Researcher: Which surface does this 69-residue minibinder cover on its target, an autophagy-related protein from Steinernema?

Target sequence: MQRVSVFQWEHSLKERLADAEHILTESSGERVPVVVERVSQSNLQPIIRKNHAIPVHWNFMTFIMFVRKWLRLKPEESLVCIVNETIPSMTTTMGEIYKSHKQEDKFVYFHYCEENVFG

Starting binder: QPTAAEIIRMMESLLDQFKTADDSDKAAIFQEMLEVAKEFKSNGFSNEEYNEFFDAFIDAMIEVMDKRQ

This is the structural model for those sequences.
């Protein structure tokens, strides 16, 4: 099922491409453009700034730690981050995820929710 | 039920293990840290103490992953 993206709704393709190209150029490819958005059914707090430049060498586990910190999640609060309706392995790098799942705007899109919302 | 001091010592031990583990073991250690940290809440600490406690370990783990560059 294709998820609705608020970022795509708020920003034109031209704007999103410009943002993604800026991230790639400014970081010399060491960071990848990422959008992080809440699943609509989730009770977790929304992330206000959705676009991020994430180190290419981080693995998915590190990205999860980053999102937990951003959301100020307590240990008992579950978190699932989804890309293309799947959950990557914890050891998969952000560079690998980006290469496999980047969209036409050169962003990769993650949606987050509690575990009980996803499954 | 473990005391706050015991929970902190367990978390510090897990962080030390995390620093030297390979990536698949790091993921398992991270999950174990979440389970241990849940015991901190059950010991009646304030939300502020709880947040500061866990944030410090998350920051340390992210720093470990950053230094691997």
């Amino acid at each position: 099922m294709q998820r609705v993206s608020v970022f795509q709704w708020e920003h034109s393709l031209k704007e999103r491409l410009a943002d993604a190209e800026h991230i790639l150029t400014e970081s010399s490819g060491e960071r990848v453009p990422v959008v992080v958005e809440r699943v609509s059914q989730s009770n977790l707090q929304p992330i206000i700034r959705k676009n991020h430049a994430i180190p290419v060498h981080w693995n998915f586990m590190t990205f999860i730690m980053f999102v937990r910190k951003w959301l100020r999640l307590k240990p008992e609060e579950s978190l699932v981050c989804i890309v293309n309706e799947t959950i990557p392995s914890m050891t998969t790098t952000m560079g690998e995820i980006y290469k496999s799942h980047k969209q036409e705007d050169k962003f990769v899109y993650f949606h987050y929710c509690e575990e009980n919302v996803f499954g | 039920q473990p005391t706050a001091a015991e929970i902190i010592r367990m978390m510090e031990s897990l962080l030390d293990q995390f620093k030297t583990a390979d990536d698949s073991d790091k993921a398992a250690i991270f999950q174990e840290m979440l389970e241990v940290a849940k015991e901190f809440k059950s010991n009646g600490f304030s939300n502020e103490e709880y947040n500061e406690f866990f944030d410090a370990f998350i920051d340390a783990m992210i720093e470990v992953m950053d230094k691997r560059q």

Modeller: It covers a target helix bearing M61, M65 and K69, plus nearby loops carrying W58, P75, E76 and M90. The patch is largely hydrophobic, with charged residues alongside. The binder has its own M61 and M65, so I will specify the chain. All structures and outcomes here are computed predictions, with no binding measured.

Researcher: Would ordering Q69N give me a better binder than the starting design?

Modeller: No, an equivalent one is predicted. At the binder's C-terminus, the shorter amide rests against target H57 just as glutamine does. The starting design remains the current lead.

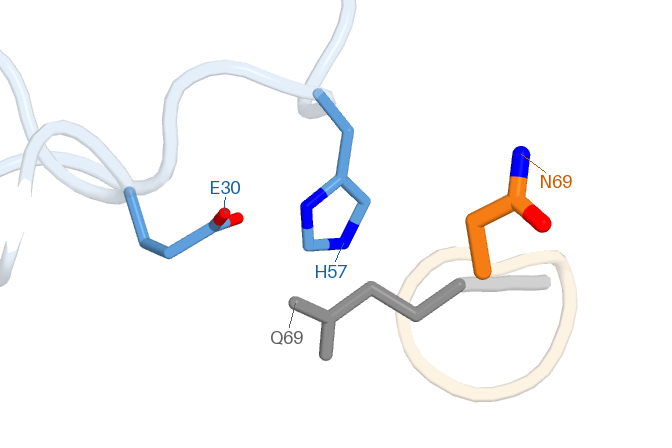
Q69N is shown near target E30 and H57, with the old side chain gray, the new one orange and target residues blue. The close-ups each come from a single predicted structure, whose polar contacts are dashed; the text goes by what most predictions agree on, which may be fewer bonds.

Researcher: Is the A27R/M61I variant a stronger or weaker binder than the current lead?

Modeller: Far weaker, by prediction. In the lead, A27 on binder helix 2 meets target M90, and M61 on binder helix 3 meets target M65. The variant cannot be placed reliably, so its contacts are unknown. A bulky charge at 27 or a branched side chain at 61 could fit poorly against these methionines, but the pair does not separate the two.

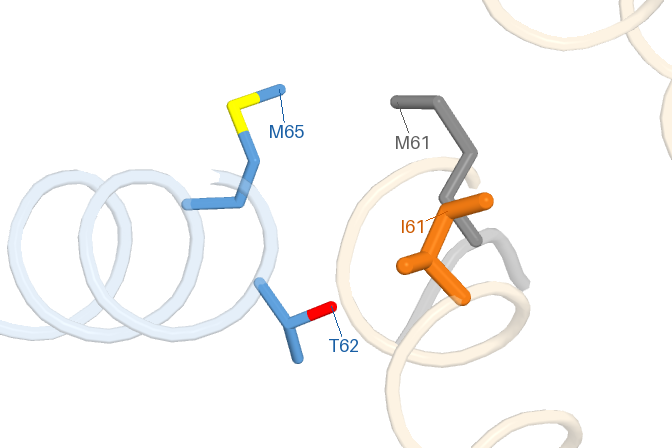
Binder mutation M61I is shown with target T62 and M65.

Researcher: Does the D66M variant bind less or more avidly than the current lead?

Modeller: Less avidly, as modelled. D66 on binder helix 3 lies against target W58 and hydrogen-bonds to it, while methionine keeps only the packing. Elsewhere, binder I62 gains contact with target F66, and binder K41 loses its salt bridge to target E76. The lost polar interactions probably outweigh the gain.

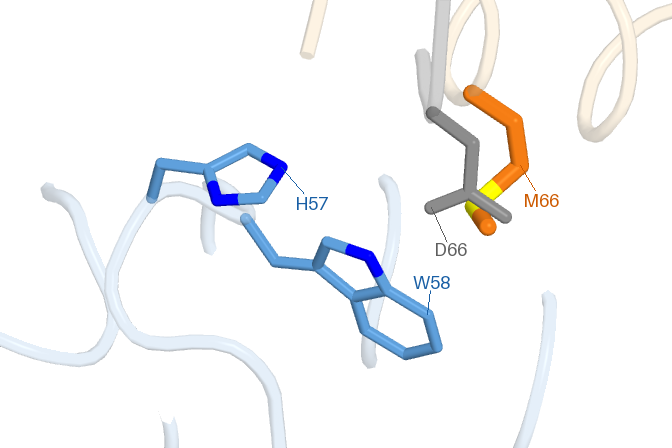
D66M is shown beside target H57 and W58.

Researcher: Good or bad for binding: A27V/Q31H?

Modeller: Good, the prediction says, and this variant becomes the current lead. On binder helix 2, V27 keeps alanine's contact with target M90 and also reaches target M61. H31 only grazes target M90, as Q31 does. Valine plausibly fills a little more hydrophobic space, though neither mutation is tested alone.

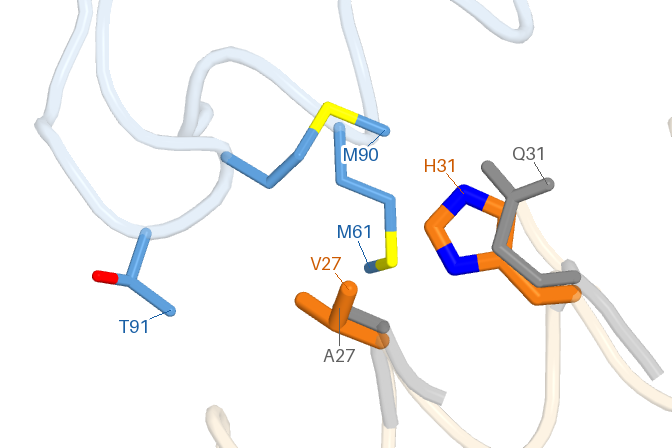
A27V/Q31H is shown with target M61, M90 and T91.

Researcher: What does M61V in the binder do to complex formation?

Modeller: Complex formation is predicted to be strongly disfavoured. Binder M61 sits against target M65 in the lead, and with valine no dependable binding arrangement emerges. Since this mutation stands alone, it suggests that methionine's reach and flexibility matter here, for touching the target or supporting the binder's own helices.

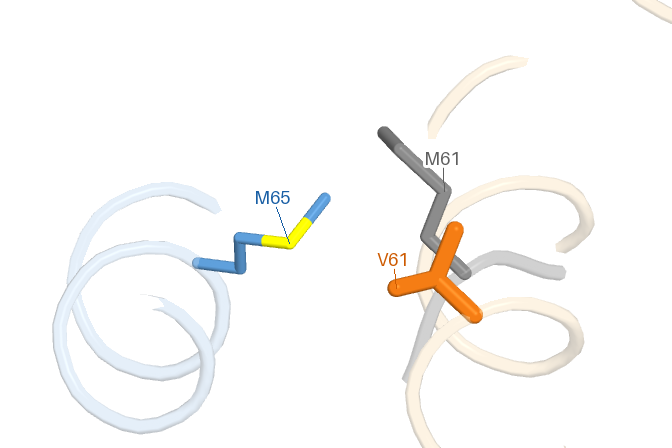
Binder mutation M61V is shown next to target M65.

Researcher: How would you rate Q69N as a modification to the current lead?

Modeller: Neutral, most likely, for predicted binding. Both glutamine and asparagine merely brush target H57 in this background, so there seems little to gain or lose. Q69 stays.

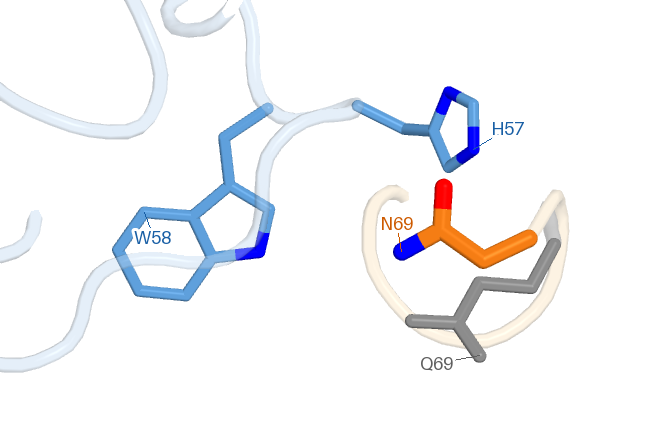
Q69N is shown with target H57 and W58.

Researcher: Would ordering D66M on top of A27V/Q31H give me a better binder?

Modeller: No, a far worse one is expected. Methionine again touches target W58 without aspartate's hydrogen bond. Binder K26 also loses contact with target M61, and binder I62 with target W58. The missing hydrogen bond is common to both D66M variants, which suggests that this tryptophan favours an acceptor beside it.

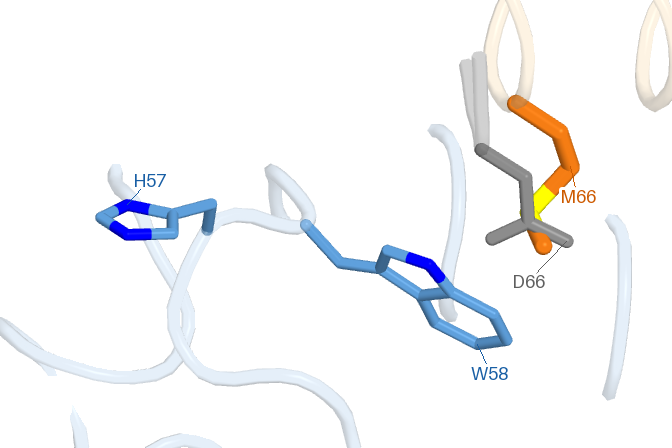
D66M is drawn alongside target H57 and W58.

Researcher: Is K38R/D59E stronger or weaker than the current lead?

Modeller: Much weaker in the prediction. In the lead, K38 on binder helix 2 lies against target P75 and E76, while D59 on binder helix 3 forms a salt bridge with target K69. Both mutations preserve charge, yet the variant has no trustworthy placement. Side-chain length or shape may therefore matter at one or both sites.

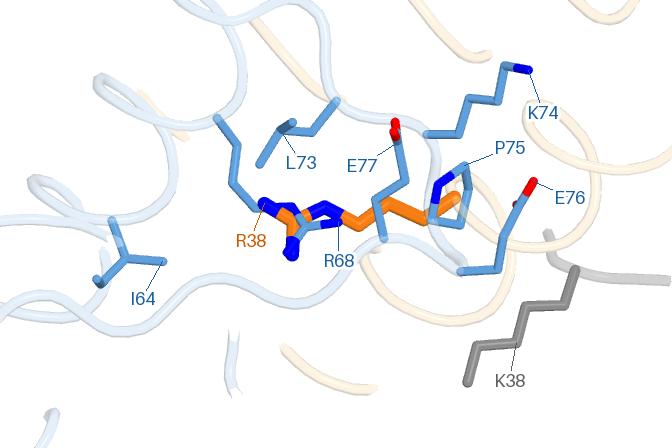
K38R is overlaid on the earlier design's pose, near target R68, K74, P75 and E76.

Researcher: Does D59N/M61L bind less or more avidly?

Modeller: Far less avidly, as computed, and how it would sit on the target is unclear. Asparagine removes the charge that binder D59 offers target K69, while leucine shortens and branches the side chain facing target M65. Either could be responsible, although M61V already marks binder position 61 as sensitive.

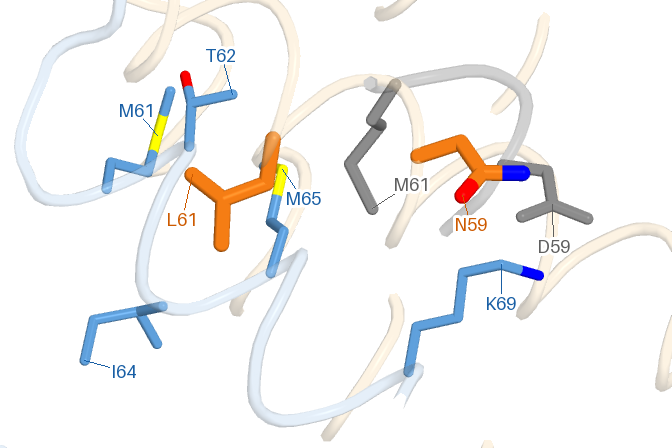
D59N/M61L is overlaid on the earlier design's pose, with target M61, M65 and K69 among the residues drawn.

Researcher: Is D59Q/D66V good or bad for binding?

Modeller: Very bad, by prediction, with no reliable complex to inspect. Glutamine cannot reproduce binder D59's salt bridge to target K69, and valine's side chain cannot reproduce binder D66's hydrogen bond to target W58. Removing both polar anchors from helix 3 is a plausible cause, though their shares are unknown.

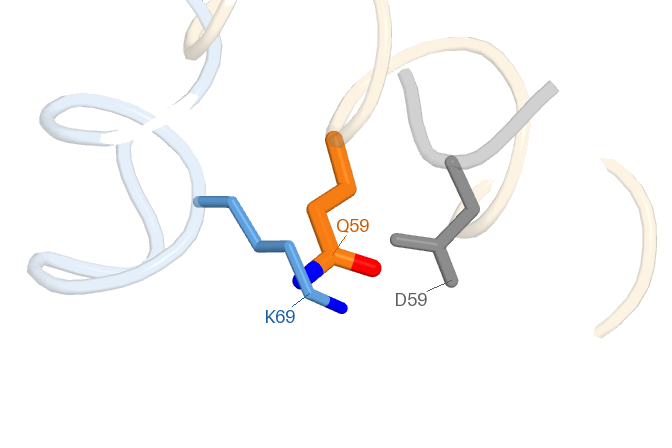
D59Q is overlaid on the earlier design's pose beside target K69.

Researcher: Predict the effect of V27Y/L34A on complex formation.

Modeller: It is predicted to be heavily disfavoured. In the lead's helix 2, V27 meets target M61 and M90, and L34 meets target R68 and P75. Tyrosine may crowd the first site, and alanine may leave a gap at the second. The variant's position is too uncertain to check either idea.

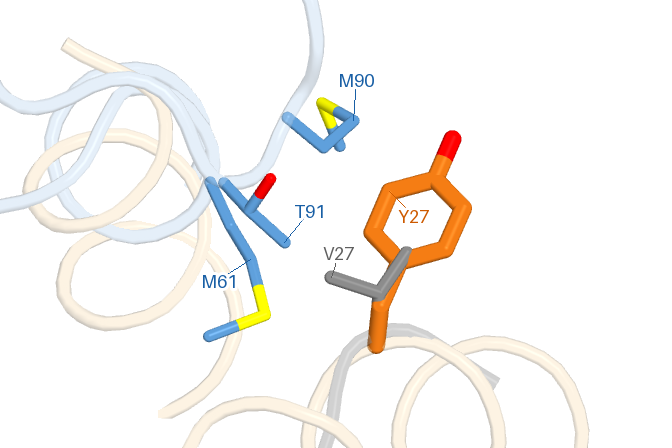
V27Y is overlaid on the earlier design's pose with target M61, M90 and T91.

Researcher: How do you rate K26Q?

Modeller: Beneficial, most likely, according to the prediction, so it joins A27V/Q31H in the current lead. At this site on binder helix 2, both lysine and glutamine lean on target M61. A neutral side chain may suit that hydrophobic neighbour better, but the contacts themselves do not explain the gain.

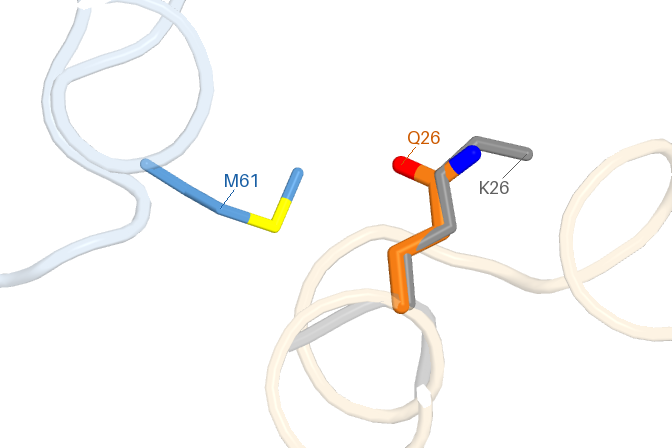
K26Q is shown against target M61.

Researcher: Would ordering I58E/I62L give me a better binder than I have now?

Modeller: No, the modelled binding is far worse. In the lead's helix 3, both isoleucines touch target M65, and I62 also touches target W58. In the variant, E58 only skims target K69, and L62 rests on that lysine instead. Binder L34, K38 and D59 also lose their packing against target R68, P75 and K69, respectively. Putting a charge into a hydrophobic patch may shift the interface, though leucine could contribute too.

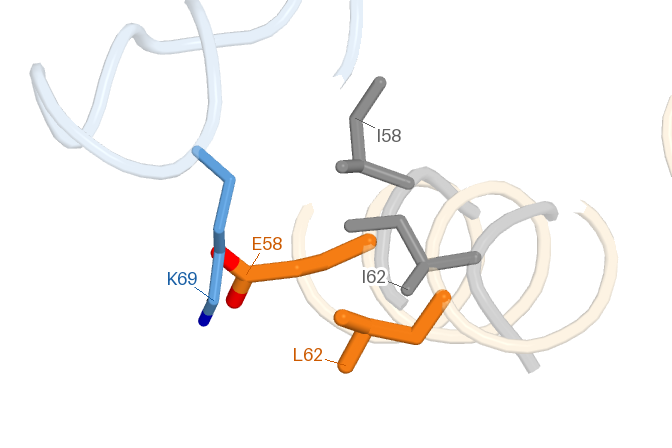
I58E/I62L is shown near target K69, with the old binder laid onto the new pose.

Researcher: Is K41H/I62L stronger or weaker than the current lead?

Modeller: Weaker, as predicted. K41 on binder helix 2 makes a salt bridge to target E76, whereas the shorter, mostly neutral histidine finds no consistent partner. Binder L62 keeps isoleucine's contact with target M65 but not W58, and binder F18 and I58 both lose target M65. The cost could come from the lost charge pair, looser packing or both.

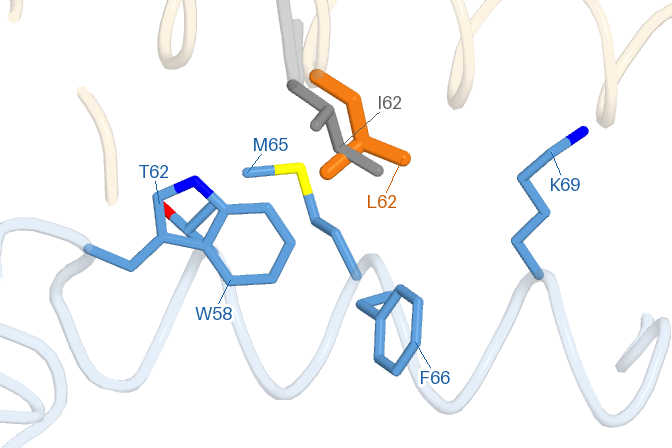
I62L is shown among target W58, T62, M65, F66 and K69.

Researcher: Does the F30M variant bind less or more avidly?

Modeller: It is expected to bind much less avidly. F30 on binder helix 2 spans target M61, M65 and M90, and the methionine variant yields no convincing docked structure. A broad, rigid aromatic ring probably fills the space among those methionines better than a flexible chain can.

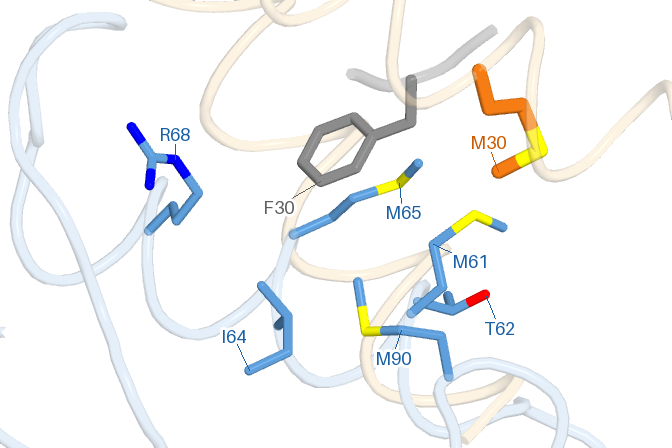
F30M is overlaid on the earlier design's pose, near target M61, M65, R68 and M90.

Researcher: Good or bad for binding: Q69N, now with K26Q present?

Modeller: Neither, in the prediction, so the lead is unchanged. Binder Q69 touches target H57, while asparagine makes no lasting contact with the target. That terminal contact apparently contributes little.

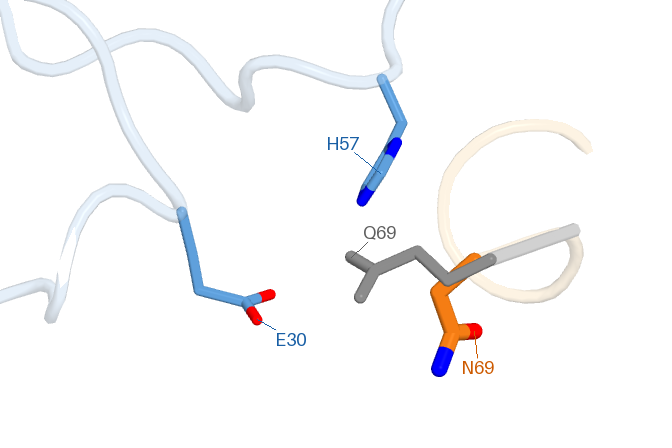
Q69N is drawn with target E30 and H57.

Researcher: Which design is best overall?

Modeller: The one carrying K26Q/A27V/Q31H, which is predicted to bind far better than the starting design.

Its sequence: QPTAAEIIRMMESLLDQFKTADDSDQVAIFHEMLEVAKEFKSNGFSNEEYNEFFDAFIDAMIEVMDKRQ

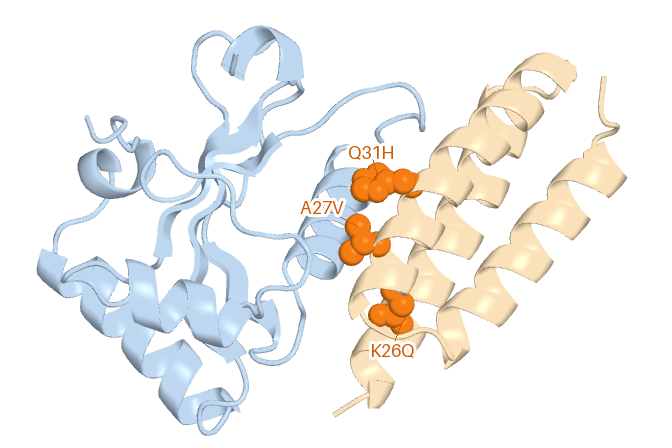
The whole final complex is shown with the target pale blue, the binder pale orange and the K26Q/A27V/Q31H side chains as orange spheres.

Researcher: What does this target want from a binder?

Modeller: The predictions favour closely fitted hydrophobic cover over target M61, M65 and M90. Single mutations support an aromatic ring at binder position 30 and a long, flexible methionine at 61, with binder F18, I58, I62 and M65 completing the patch. Nearby, they favour neutral Q26 and the pairing of compact V27 with H31. Binder L34, Y50 and F54 help enclose target P75.

Among polar contacts, the clearest preference is for binder D66 hydrogen-bonding to target W58. The salt bridges from binder D59 to target K69 and binder K41 to target E76 also look worth keeping, though those residues change only in paired mutations. Binder position 69 accepts either amide.

The predictions argue against replacing the ring at binder 30, shortening 61 or making 66 hydrophobic. More tentatively, the paired variants warn against bulk at 27, a small residue at 34, charge at 58 and leucine at 62, and against assuming that swaps at 38 and 59 are safe because they preserve charge.